# A nanobody against a Sel1 repeat protein

The target is a Sel1 repeat family protein from Betaproteobacteria, possibly a single domain of it.

Target sequence: MLTPLAEQGDGPAMWMLASMPMVRDRALSDQDFDRLHRQRAEEAARQGSAEAMFFLGCELDQEPTVAESSRYFQEAAALGHTYAKWCHGLNMLSGRGVDRNETQGLTLIREAAAEKFEGAIQFLSHAYAQGSYGFPKSTELAAEWWAKLKDKDVIPF

Starting nanobody: EVQLAESGGGLVEPGGSLRLSCAASGRSIIYMDMGWGRQAPGKQRELVATILFDGITNYVDSVKGRFTISRDNAKNTVYLQMNSLKPEDTAVYYCNARFWDRGGEQRNSWGQGTQVTVSS

Backbone model:
């Protein structure tokens, strides 16, 4: 199923095949493998794969490519990619690779939390606990958000 | 993939100070919650300090006012300034990173640890 769709240029299928270990060419050097994998990710992203966009955002998330990274997160978030909403939201809060916009950044983080992304849920819990970002300080709301986390084997907040 | 390398441990007298460093590689720490845990002989590892991506910090009561966690995103490094050290602070100190991998799964990465010994 995936191979025919990928050969027809379906971005999501192209990305799934490029990411599967059993379909990767393991004869390449590490550098050549990384180069080919990135080229395939770039093509999958051009063909509409939000997962490939997110992958590229992560790969470019360092100087001097932070702005390009942020644009990939923005594009993936626009397609509904939850983790990219988290990353783009954080970038907008700080102005990393994109103009700072706290209101829009918080909107994306709330969307990611509504979609059960645990990083965003934790963010909201701490924002209520501390009264950060214009949130009212509320130990009750902080605890309600904290209770939604699956993995609580983390530092007490 | 995130790798964490701690340094700065050593032997110190009670009341002394140490500064631990944690150099991260593989990914930027800017989206991560960072922290320090410690494990004393015969005890379970406990987290003692955290710093969120935006600088919000939390400490356990036993170290409040004595320890300060900080981060330098440009150097991809987290620090723990430990002042007024006590013998009960003796432990192996581990750097912690909490992040979400590319598949969206939450991960906790721990370093190899650095020994802090406060002589009585």
């Amino acid at each position: 199923m995936l191979t025919p769709l990928a050969e027809q240029g379906d971005g999501p299928a192209m990305w799934m095949l490029a990411s599967m270990p059993m379909v990767r060419d393991r004869a390449l050097s590490d550098q050549d493998f990384d180069r080919l994998h990135r080229q395939r990710a770039e093509e999958a992203a051009r063909q509409g794969s939000a997962e490939a966009m997110f992958f590229l955002g992560c790969e470019l998330d360092q100087e001097p490519t932070v702005a390009e990274s942020s644009r990939y997160f923005q594009e993936a978030a626009a397609l509904g990619h939850t983790y990219a909403k988290w990353c783009h939201g954080l970038n907008m809060l700080s102005g990393r690779g994109v103009d700072r916009n706290e209101t829009q950044g918080l909107t994306l983080i709330r969307e990611a939390a509504a979609e059960k992304f645990e990083g965003a849920i934790q963010f909201l819990s701490h924002a209520y606990a501390q009264g950060s970002y214009g949130f009212p300080k509320s130990t009750e709301l902080a605890a309600e958000w904290w209770a939604k986390l699956k993995d609580k084997d983390v530092i007490p907040f | 993939e995130v790798q964490l390398a701690e340094s700065g441990g050593g032997l110190v007298e009670p009341g002394g100070s140490l500064r631990l460093s944690c150099a991260a590689s593989g990914r930027s720490i800017i989206y991560m919650d960072m922290g320090w845990g410690r494990q004393a002989p015969g005890k379970q590892r406990e987290l003692v300090a955290t710093i969120l991506f935006d600088g919000i910090t939390n400490y356990v009561d036993s170290v409040k006012g004595r320890f300060t966690i900080s981060r330098d995103n440009a150097k991809n490094t987290v620090y723990l300034q430990m002042n007024s050290l006590k013998p009960e602070d003796t432990a192996v100190y581990y750097c912690n990173a909490r992040f979400w991998d590319r598949g969206g799964e939450q991960r906790n990465s721990w370093g190899q640890g650095t020994q802090v010994t406060v002589s009585s």

Residues are numbered sequentially along each chain, not by an antibody scheme. Every structure and outcome here is a computed prediction, and none is a laboratory measurement.

The nanobody meets the target with all three CDR loops. In CDR1, Tyr31 lies among the target's Phe73, Cys87 and Leu90 and hydrogen bonds to its Asp61 and Asn91. CDR2 covers the target's helical Phe123, His126 and Gln130, while CDR3 reaches from target Glu59 across Tyr83 to Asp151. Framework Leu47 rests against Val154 and Ile155 in the target's tail. Each candidate is made from the running best and compared with it.

## 1. Position 33

The first substitution is aspartate 33 to isoleucine, in CDR1, where the aspartate hydrogen bonds to the target's Gln122. Predicted affinity rises, and the candidate becomes the running best.

Ile33 only grazes target Gln122, Val154 and Ile155, and the binder's Arg98 also loses its hydrogen bond to Gln122. The gain may come from no longer burying a charge beside nonpolar side chains.

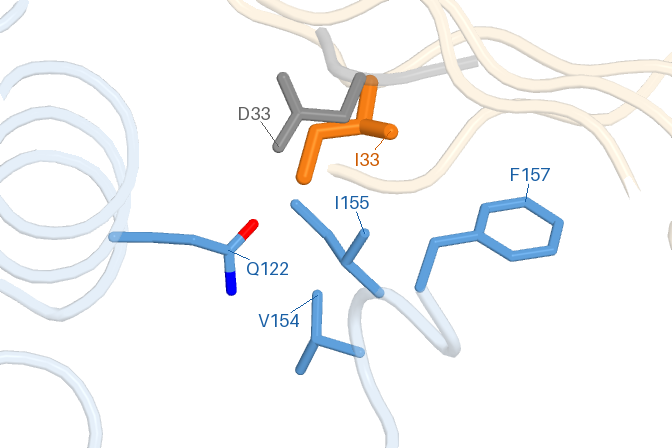
Aspartate 33 to isoleucine near target Gln122, Val154, Ile155 and Phe157, with the old side chain gray, the new one orange and target residues blue. Each close-up shows one of several predicted models, with close polar atoms joined by dashes; the text counts only contacts that most of the models share.

## 2. Positions 32 and 56

This candidate combines methionine 32 to tyrosine in CDR1 with isoleucine 56 to threonine in CDR2. Met32 has no lasting contact with the target, while Ile56 leans on its Gln130. The pair is predicted to strengthen binding, and both are carried forward.

Tyr32 likewise makes no regular contact. Thr56 keeps target Gln130 and adds a hydrogen bond to His126, although the binder's Arg102 loses its salt bridge to target Glu59. A hydroxyl plausibly suits this polar helix face, but an indirect effect of Tyr32 cannot be excluded.

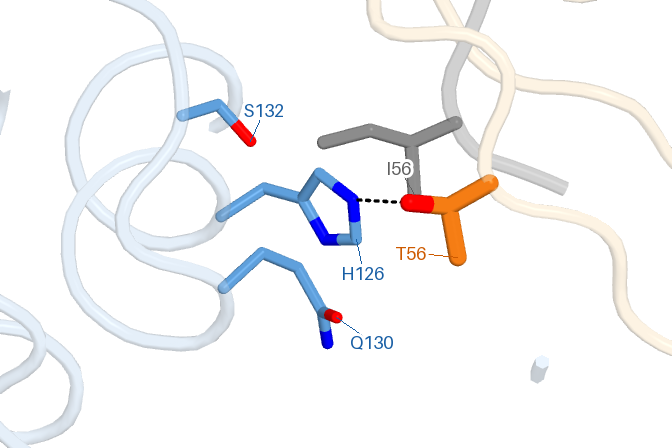
Isoleucine 56 to threonine, with target His126, Gln130 and Ser132.

## 3. Positions 30 and 102

Isoleucine 30 to asparagine in CDR1 accompanies arginine 102 to glycine in CDR3. Ile30 touches the target's Arg96, and Arg102 now lies against its Phe54 and forms a salt bridge with its Glu51. Predicted affinity is essentially unchanged, so the running best stays.

Asn30 still meets Arg96, while Gly102 gives up the arginine's contacts. Either the salt bridge contributes little or the changes offset each other.

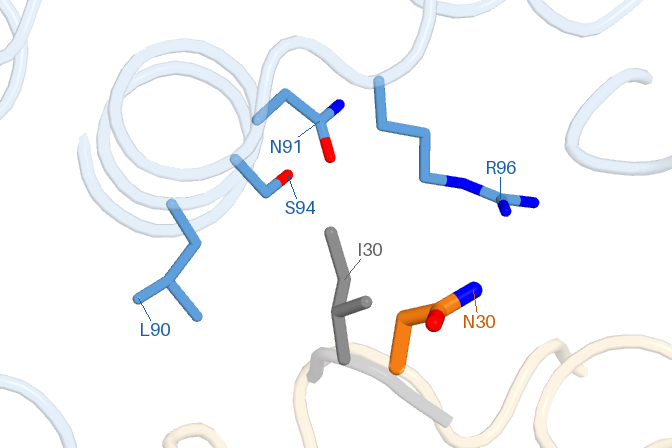
Isoleucine 30 to asparagine, with target Leu90, Asn91, Ser94 and Arg96.

## 4. Positions 27, 31 and 99

The substitutions are arginine 27 to lysine and tyrosine 31 to phenylalanine in CDR1, and phenylalanine 99 to histidine in CDR3. Arg27 touches target Cys58; Tyr31 sits against target Asp61, Cys87 and Leu90 and hydrogen bonds to Asn91; Phe99 has no regular partner. Predicted affinity falls sharply, and the candidate is dropped.

Phe31 occupies the same pocket but lacks the hydroxyl to bond with Asn91. Neither Lys27 nor His99 engages the target. The missing hydroxyl is a reasonable suspect, though the three effects cannot be separated.

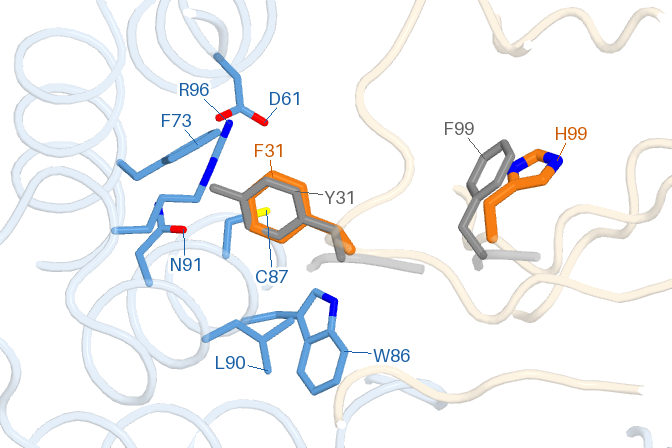
Tyrosine 31 to phenylalanine and phenylalanine 99 to histidine, with target Asp61, Phe73, Trp86, Cys87, Leu90, Asn91 and Arg96.

## 5. Positions 27, 31 and 102

Next come arginine 27 to threonine, tyrosine 31 to histidine and arginine 102 to tyrosine. The old residues meet, respectively, the target's Cys58, its pocket around Leu90, and its Glu51 and Phe54. Together the changes are predicted to weaken binding greatly, and none is kept.

His31 hydrogen bonds to target Asp61, Asn91 and Trp86, so polar bonds here do not secure a good result. Its smaller ring may fill the pocket less well. However, Thr27 also loses Cys58, and Tyr102 touches Glu51 and Phe54 without a salt bridge.

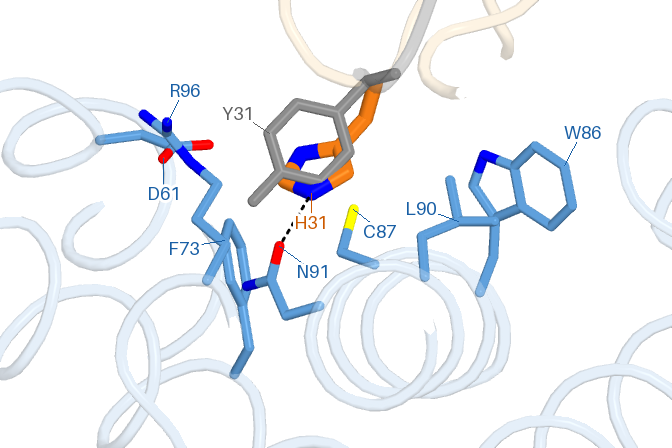
Tyrosine 31 to histidine, with target Asp61, Phe73, Trp86, Cys87, Leu90, Asn91 and Arg96.

## 6. Position 33

Isoleucine 33 to lysine replaces a CDR1 side chain that rests against the target's Gln122. A large fall in predicted affinity follows, and Ile33 stays.

Lys33 hydrogen bonds to Gln122, as the original aspartate did. Both charged residues fare worse than isoleucine, suggesting that this bond does not repay the cost of taking a charge out of water.

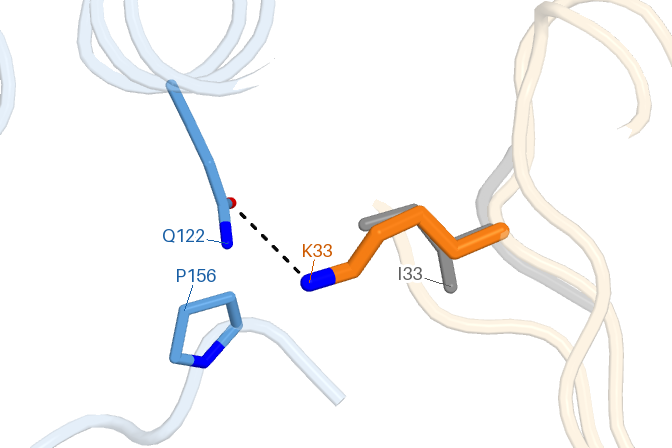
Isoleucine 33 to lysine, with target Gln122 and Pro156.

## 7. Position 102

Arginine 102 to threonine alters the CDR3 residue that meets target Glu51 and Phe54. The substitution is predicted to weaken binding and is set aside.

Thr102 only brushes Glu51. The lost salt bridge is an incomplete explanation, since the Gly102 candidate also lacked it at no apparent cost. Branched threonine may suit the loop's shape less well than glycine, or Asn30 may have compensated earlier.

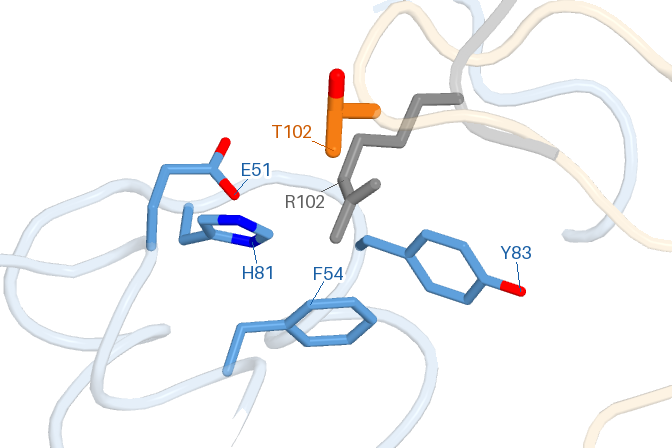
Arginine 102 to threonine, with target Glu51, Phe54, His81 and Tyr83.

## 8. Position 28

Serine 28 to tyrosine changes a CDR1 residue that touches target Arg96 and hydrogen bonds through its backbone to target Asp61. Predicted affinity falls, so the serine remains.

Tyr28 trades both contacts for one with target Gln62. The bulky ring may fit poorly here. The backbone bond alone is unlikely to explain the fall, because the neutral third candidate also lost it.

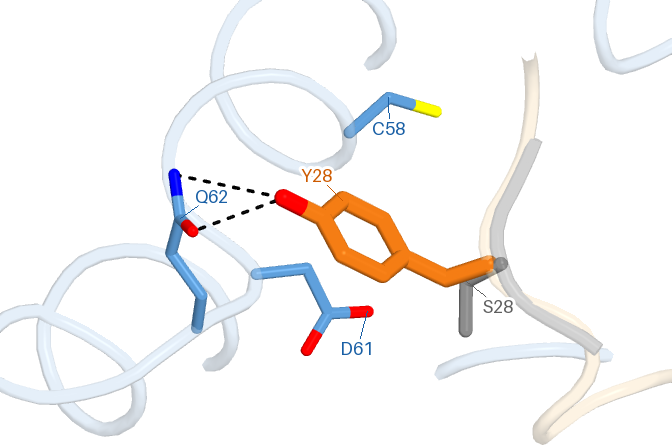
Serine 28 to tyrosine, with the old binder laid onto the new pose, near target Cys58, Asp61 and Gln62.

## 9. Positions 27, 53 and 103

This candidate carries arginine 27 to glutamine, phenylalanine 53 to isoleucine and glycine 103 to glutamate, one in each CDR. Arg27 touches target Cys58, and Gly103 has no consistent contact. Phe53 lies against target Trp86 and Phe123, its backbone bonded to Tyr133. Binding is predicted to be much weaker, and the running best stands.

Ile53 meets target Trp86 and Leu90 but loses Phe123 and Tyr133. Gln27 scarcely reaches Cys58, and Glu103 finds no partner. Arg27 has now been replaced in three poor candidates, though never alone, so its importance remains a suspicion.

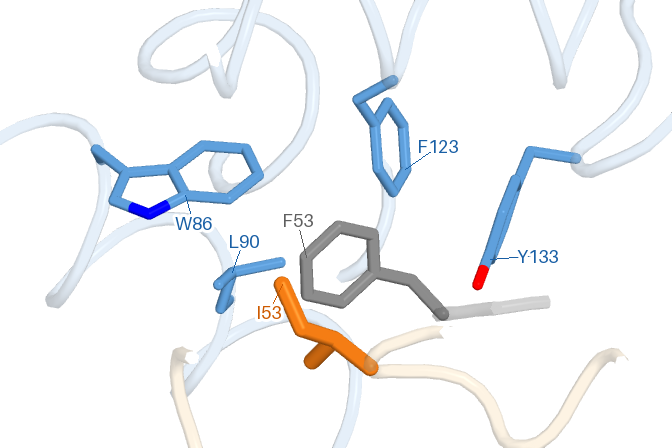
Phenylalanine 53 to isoleucine, with target Trp86, Leu90, Phe123 and Tyr133.

## 10. Position 33

Isoleucine 33 to serine puts a small polar residue where CDR1 meets target Gln122. Predicted affinity drops steeply, and the isoleucine is retained.

Ser33 makes only glancing contact with Gln122. Since serine is neutral, avoiding charge is evidently not enough. Taken with aspartate and lysine, it suggests that this position needs nonpolar bulk.

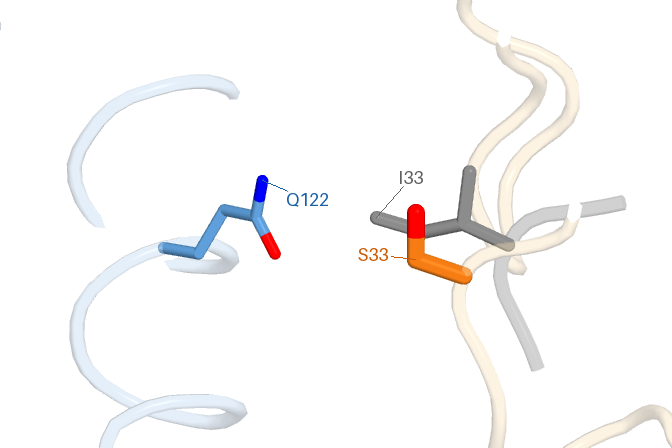
Isoleucine 33 to serine, with target Gln122.

## 11. Positions 53 and 54

Phenylalanine 53 to lysine and aspartate 54 to lysine are neighbors in CDR2. Phe53 contacts target Trp86, Phe123 and Tyr133, while Asp54 touches Tyr133 and hydrogen bonds to target His126 and Ser132. The pair is predicted to weaken binding severely and is discarded.

No reliable binding arrangement emerges, so new contacts cannot be described. Two positive charges probably suit this largely aromatic patch poorly.

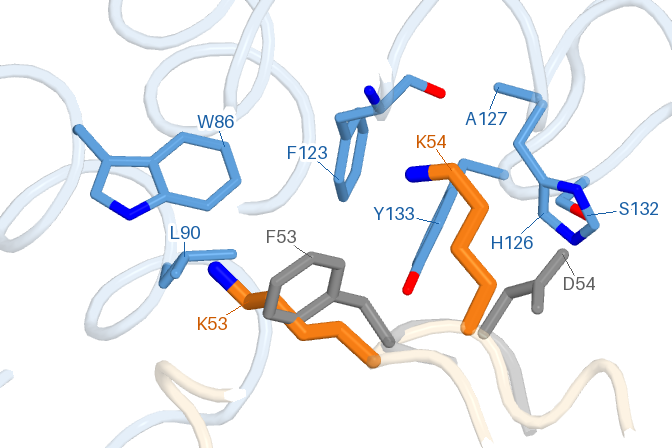
Phenylalanine 53 and aspartate 54 to lysine, with the variant laid onto the earlier pose, near target Trp86, Leu90, Phe123, His126, Ala127, Ser132 and Tyr133.

## 12. Position 30

Isoleucine 30 to valine shortens the CDR1 side chain beside target Arg96. Predicted affinity holds about level, and the running best is unchanged.

Val30 keeps that contact, as asparagine did, so the position appears tolerant. The binder's Asp54 loses its bonds to target His126 and Ser132 while Arg27 gains a salt bridge to target Glu59, with no evident net effect.

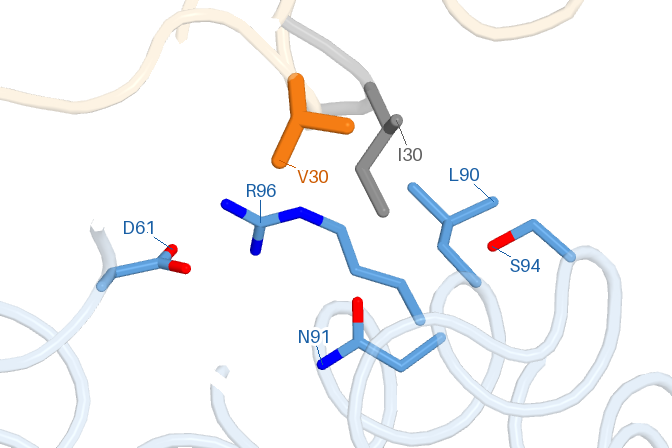
Isoleucine 30 to valine, with target Asp61, Leu90, Asn91, Ser94 and Arg96.

## 13. Position 52

Leucine 52 to tyrosine enlarges a CDR2 residue lying against the target's His126. The substitution is predicted to strengthen binding and joins the running best.

Tyr52 keeps the same partner, and its flat ring may cover the histidine better than leucine does. Nearby, the binder's Phe53 gains contact with target Leu90, while Asn58 loses target Phe157. These shifts do not settle the cause.

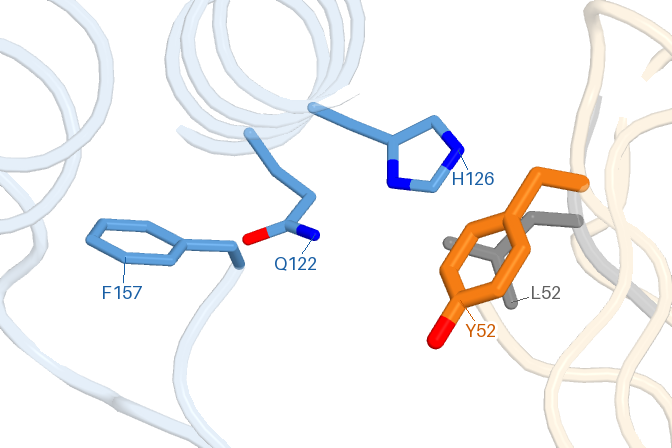
Leucine 52 to tyrosine, with target Gln122, His126 and Phe157.

## 14. Positions 53, 100 and 106

Phenylalanine 53 to proline in CDR2 comes with tryptophan 100 to aspartate and glutamine 106 to histidine in CDR3. Phe53 contacts target Trp86, Leu90, Phe123 and Tyr133. Trp100 covers target Glu118, Gly119 and Gln122, and both it and Gln106 hydrogen bond to target Asp151. Predicted affinity rises, and all three are carried forward.

The pose shifts. Pro53 retains Trp86 and Leu90, Asp100 meets target Tyr83 and Phe117, and His106 touches Glu118 and bonds to Asp151. The binder's Ile33 now reaches Gly119. Removing two large rings may let the nanobody settle more snugly, but no single substitution can be credited. Pro53 loses the same partners as Ile53 did, so that loss need not be damaging.

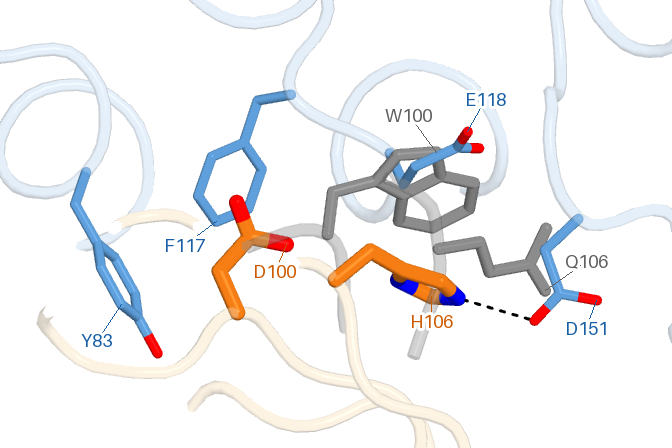
Tryptophan 100 to aspartate and glutamine 106 to histidine, with the old binder laid onto the new pose, near target Tyr83, Phe117, Glu118 and Asp151.

## 15. Positions 31, 52 and 58

The substitutions are tyrosine 31 to valine, tyrosine 52 to threonine and asparagine 58 to methionine. Tyr31 fills its pocket, bonded to target Asp61, Trp86 and Asn91. Tyr52 lies along target Phe123 and His126 and bonds to Gln122, while Asn58 bonds to the backbone of target Pro156. Predicted affinity falls far, and the candidate is not kept.

The nanobody has no dependable modelled position on the target. Shrinking both tyrosines probably removes too much complementary surface, though Met58 may contribute.

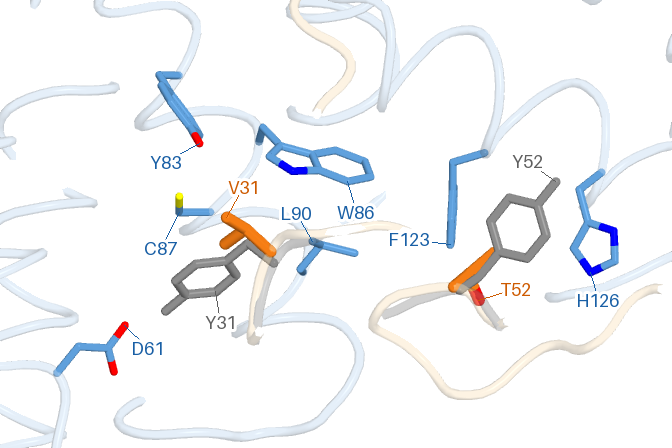
Tyrosine 31 to valine and tyrosine 52 to threonine, with the variant laid onto the earlier pose, near target Asp61, Tyr83, Trp86, Cys87, Leu90, Phe123 and His126.

## What the predictions favor

The overall best is candidate 14, carrying Tyr32, Ile33, Tyr52, Pro53, Thr56, Asp100 and His106. Its interface is modelled with confidence, and its predicted binding is far stronger than that of the starting design.

Final nanobody: EVQLAESGGGLVEPGGSLRLSCAASGRSIIYYIMGWGRQAPGKQRELVATIYPDGTTNYVDSVKGRFTISRDNAKNTVYLQMNSLKPEDTAVYYCNARFDDRGGEHRNSWGQGTQVTVSS

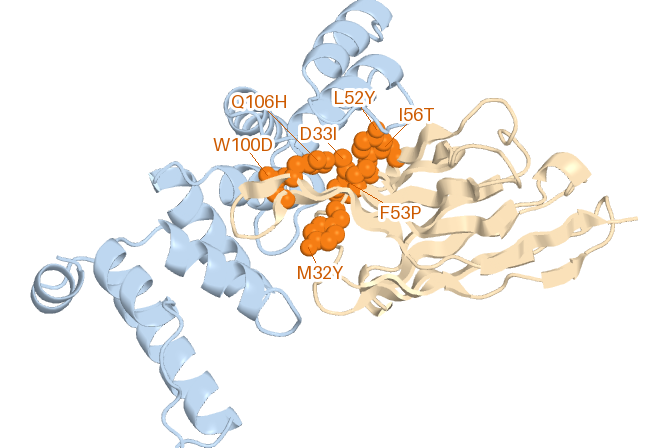
The final complex, with the target pale blue, the binder pale orange and side chains that differ from the start as orange spheres.

The clearest preferences, from single substitutions, are nonpolar bulk at binder position 33, beside target Gln122, and an aromatic ring at 52, against target His126. The predictions also favor keeping Tyr31, whose ring and hydroxyl match the mixed pocket of target Asp61, Phe73, Cys87, Leu90 and Asn91, although it was never changed alone.

Combined substitutions support a compact nonpolar residue at binder position 53 against target Trp86 and Leu90, and a small hydroxyl side chain at 56 for target His126. In the final model, the binder's Arg98, His106 and Asn108 offer hydrogen bonds to the acidic tail around target Asp151 and Asp153, while Leu47 and Val60 cover its nonpolar stretch at Val154 and Ile155.

Binder position 30 appears forgiving. The predictions argue against charged or small polar residues at 33, a bulky ring at 28, threonine at 102, paired lysines at 53 and 54, and combinations that strip away both tyrosines at 31 and 52.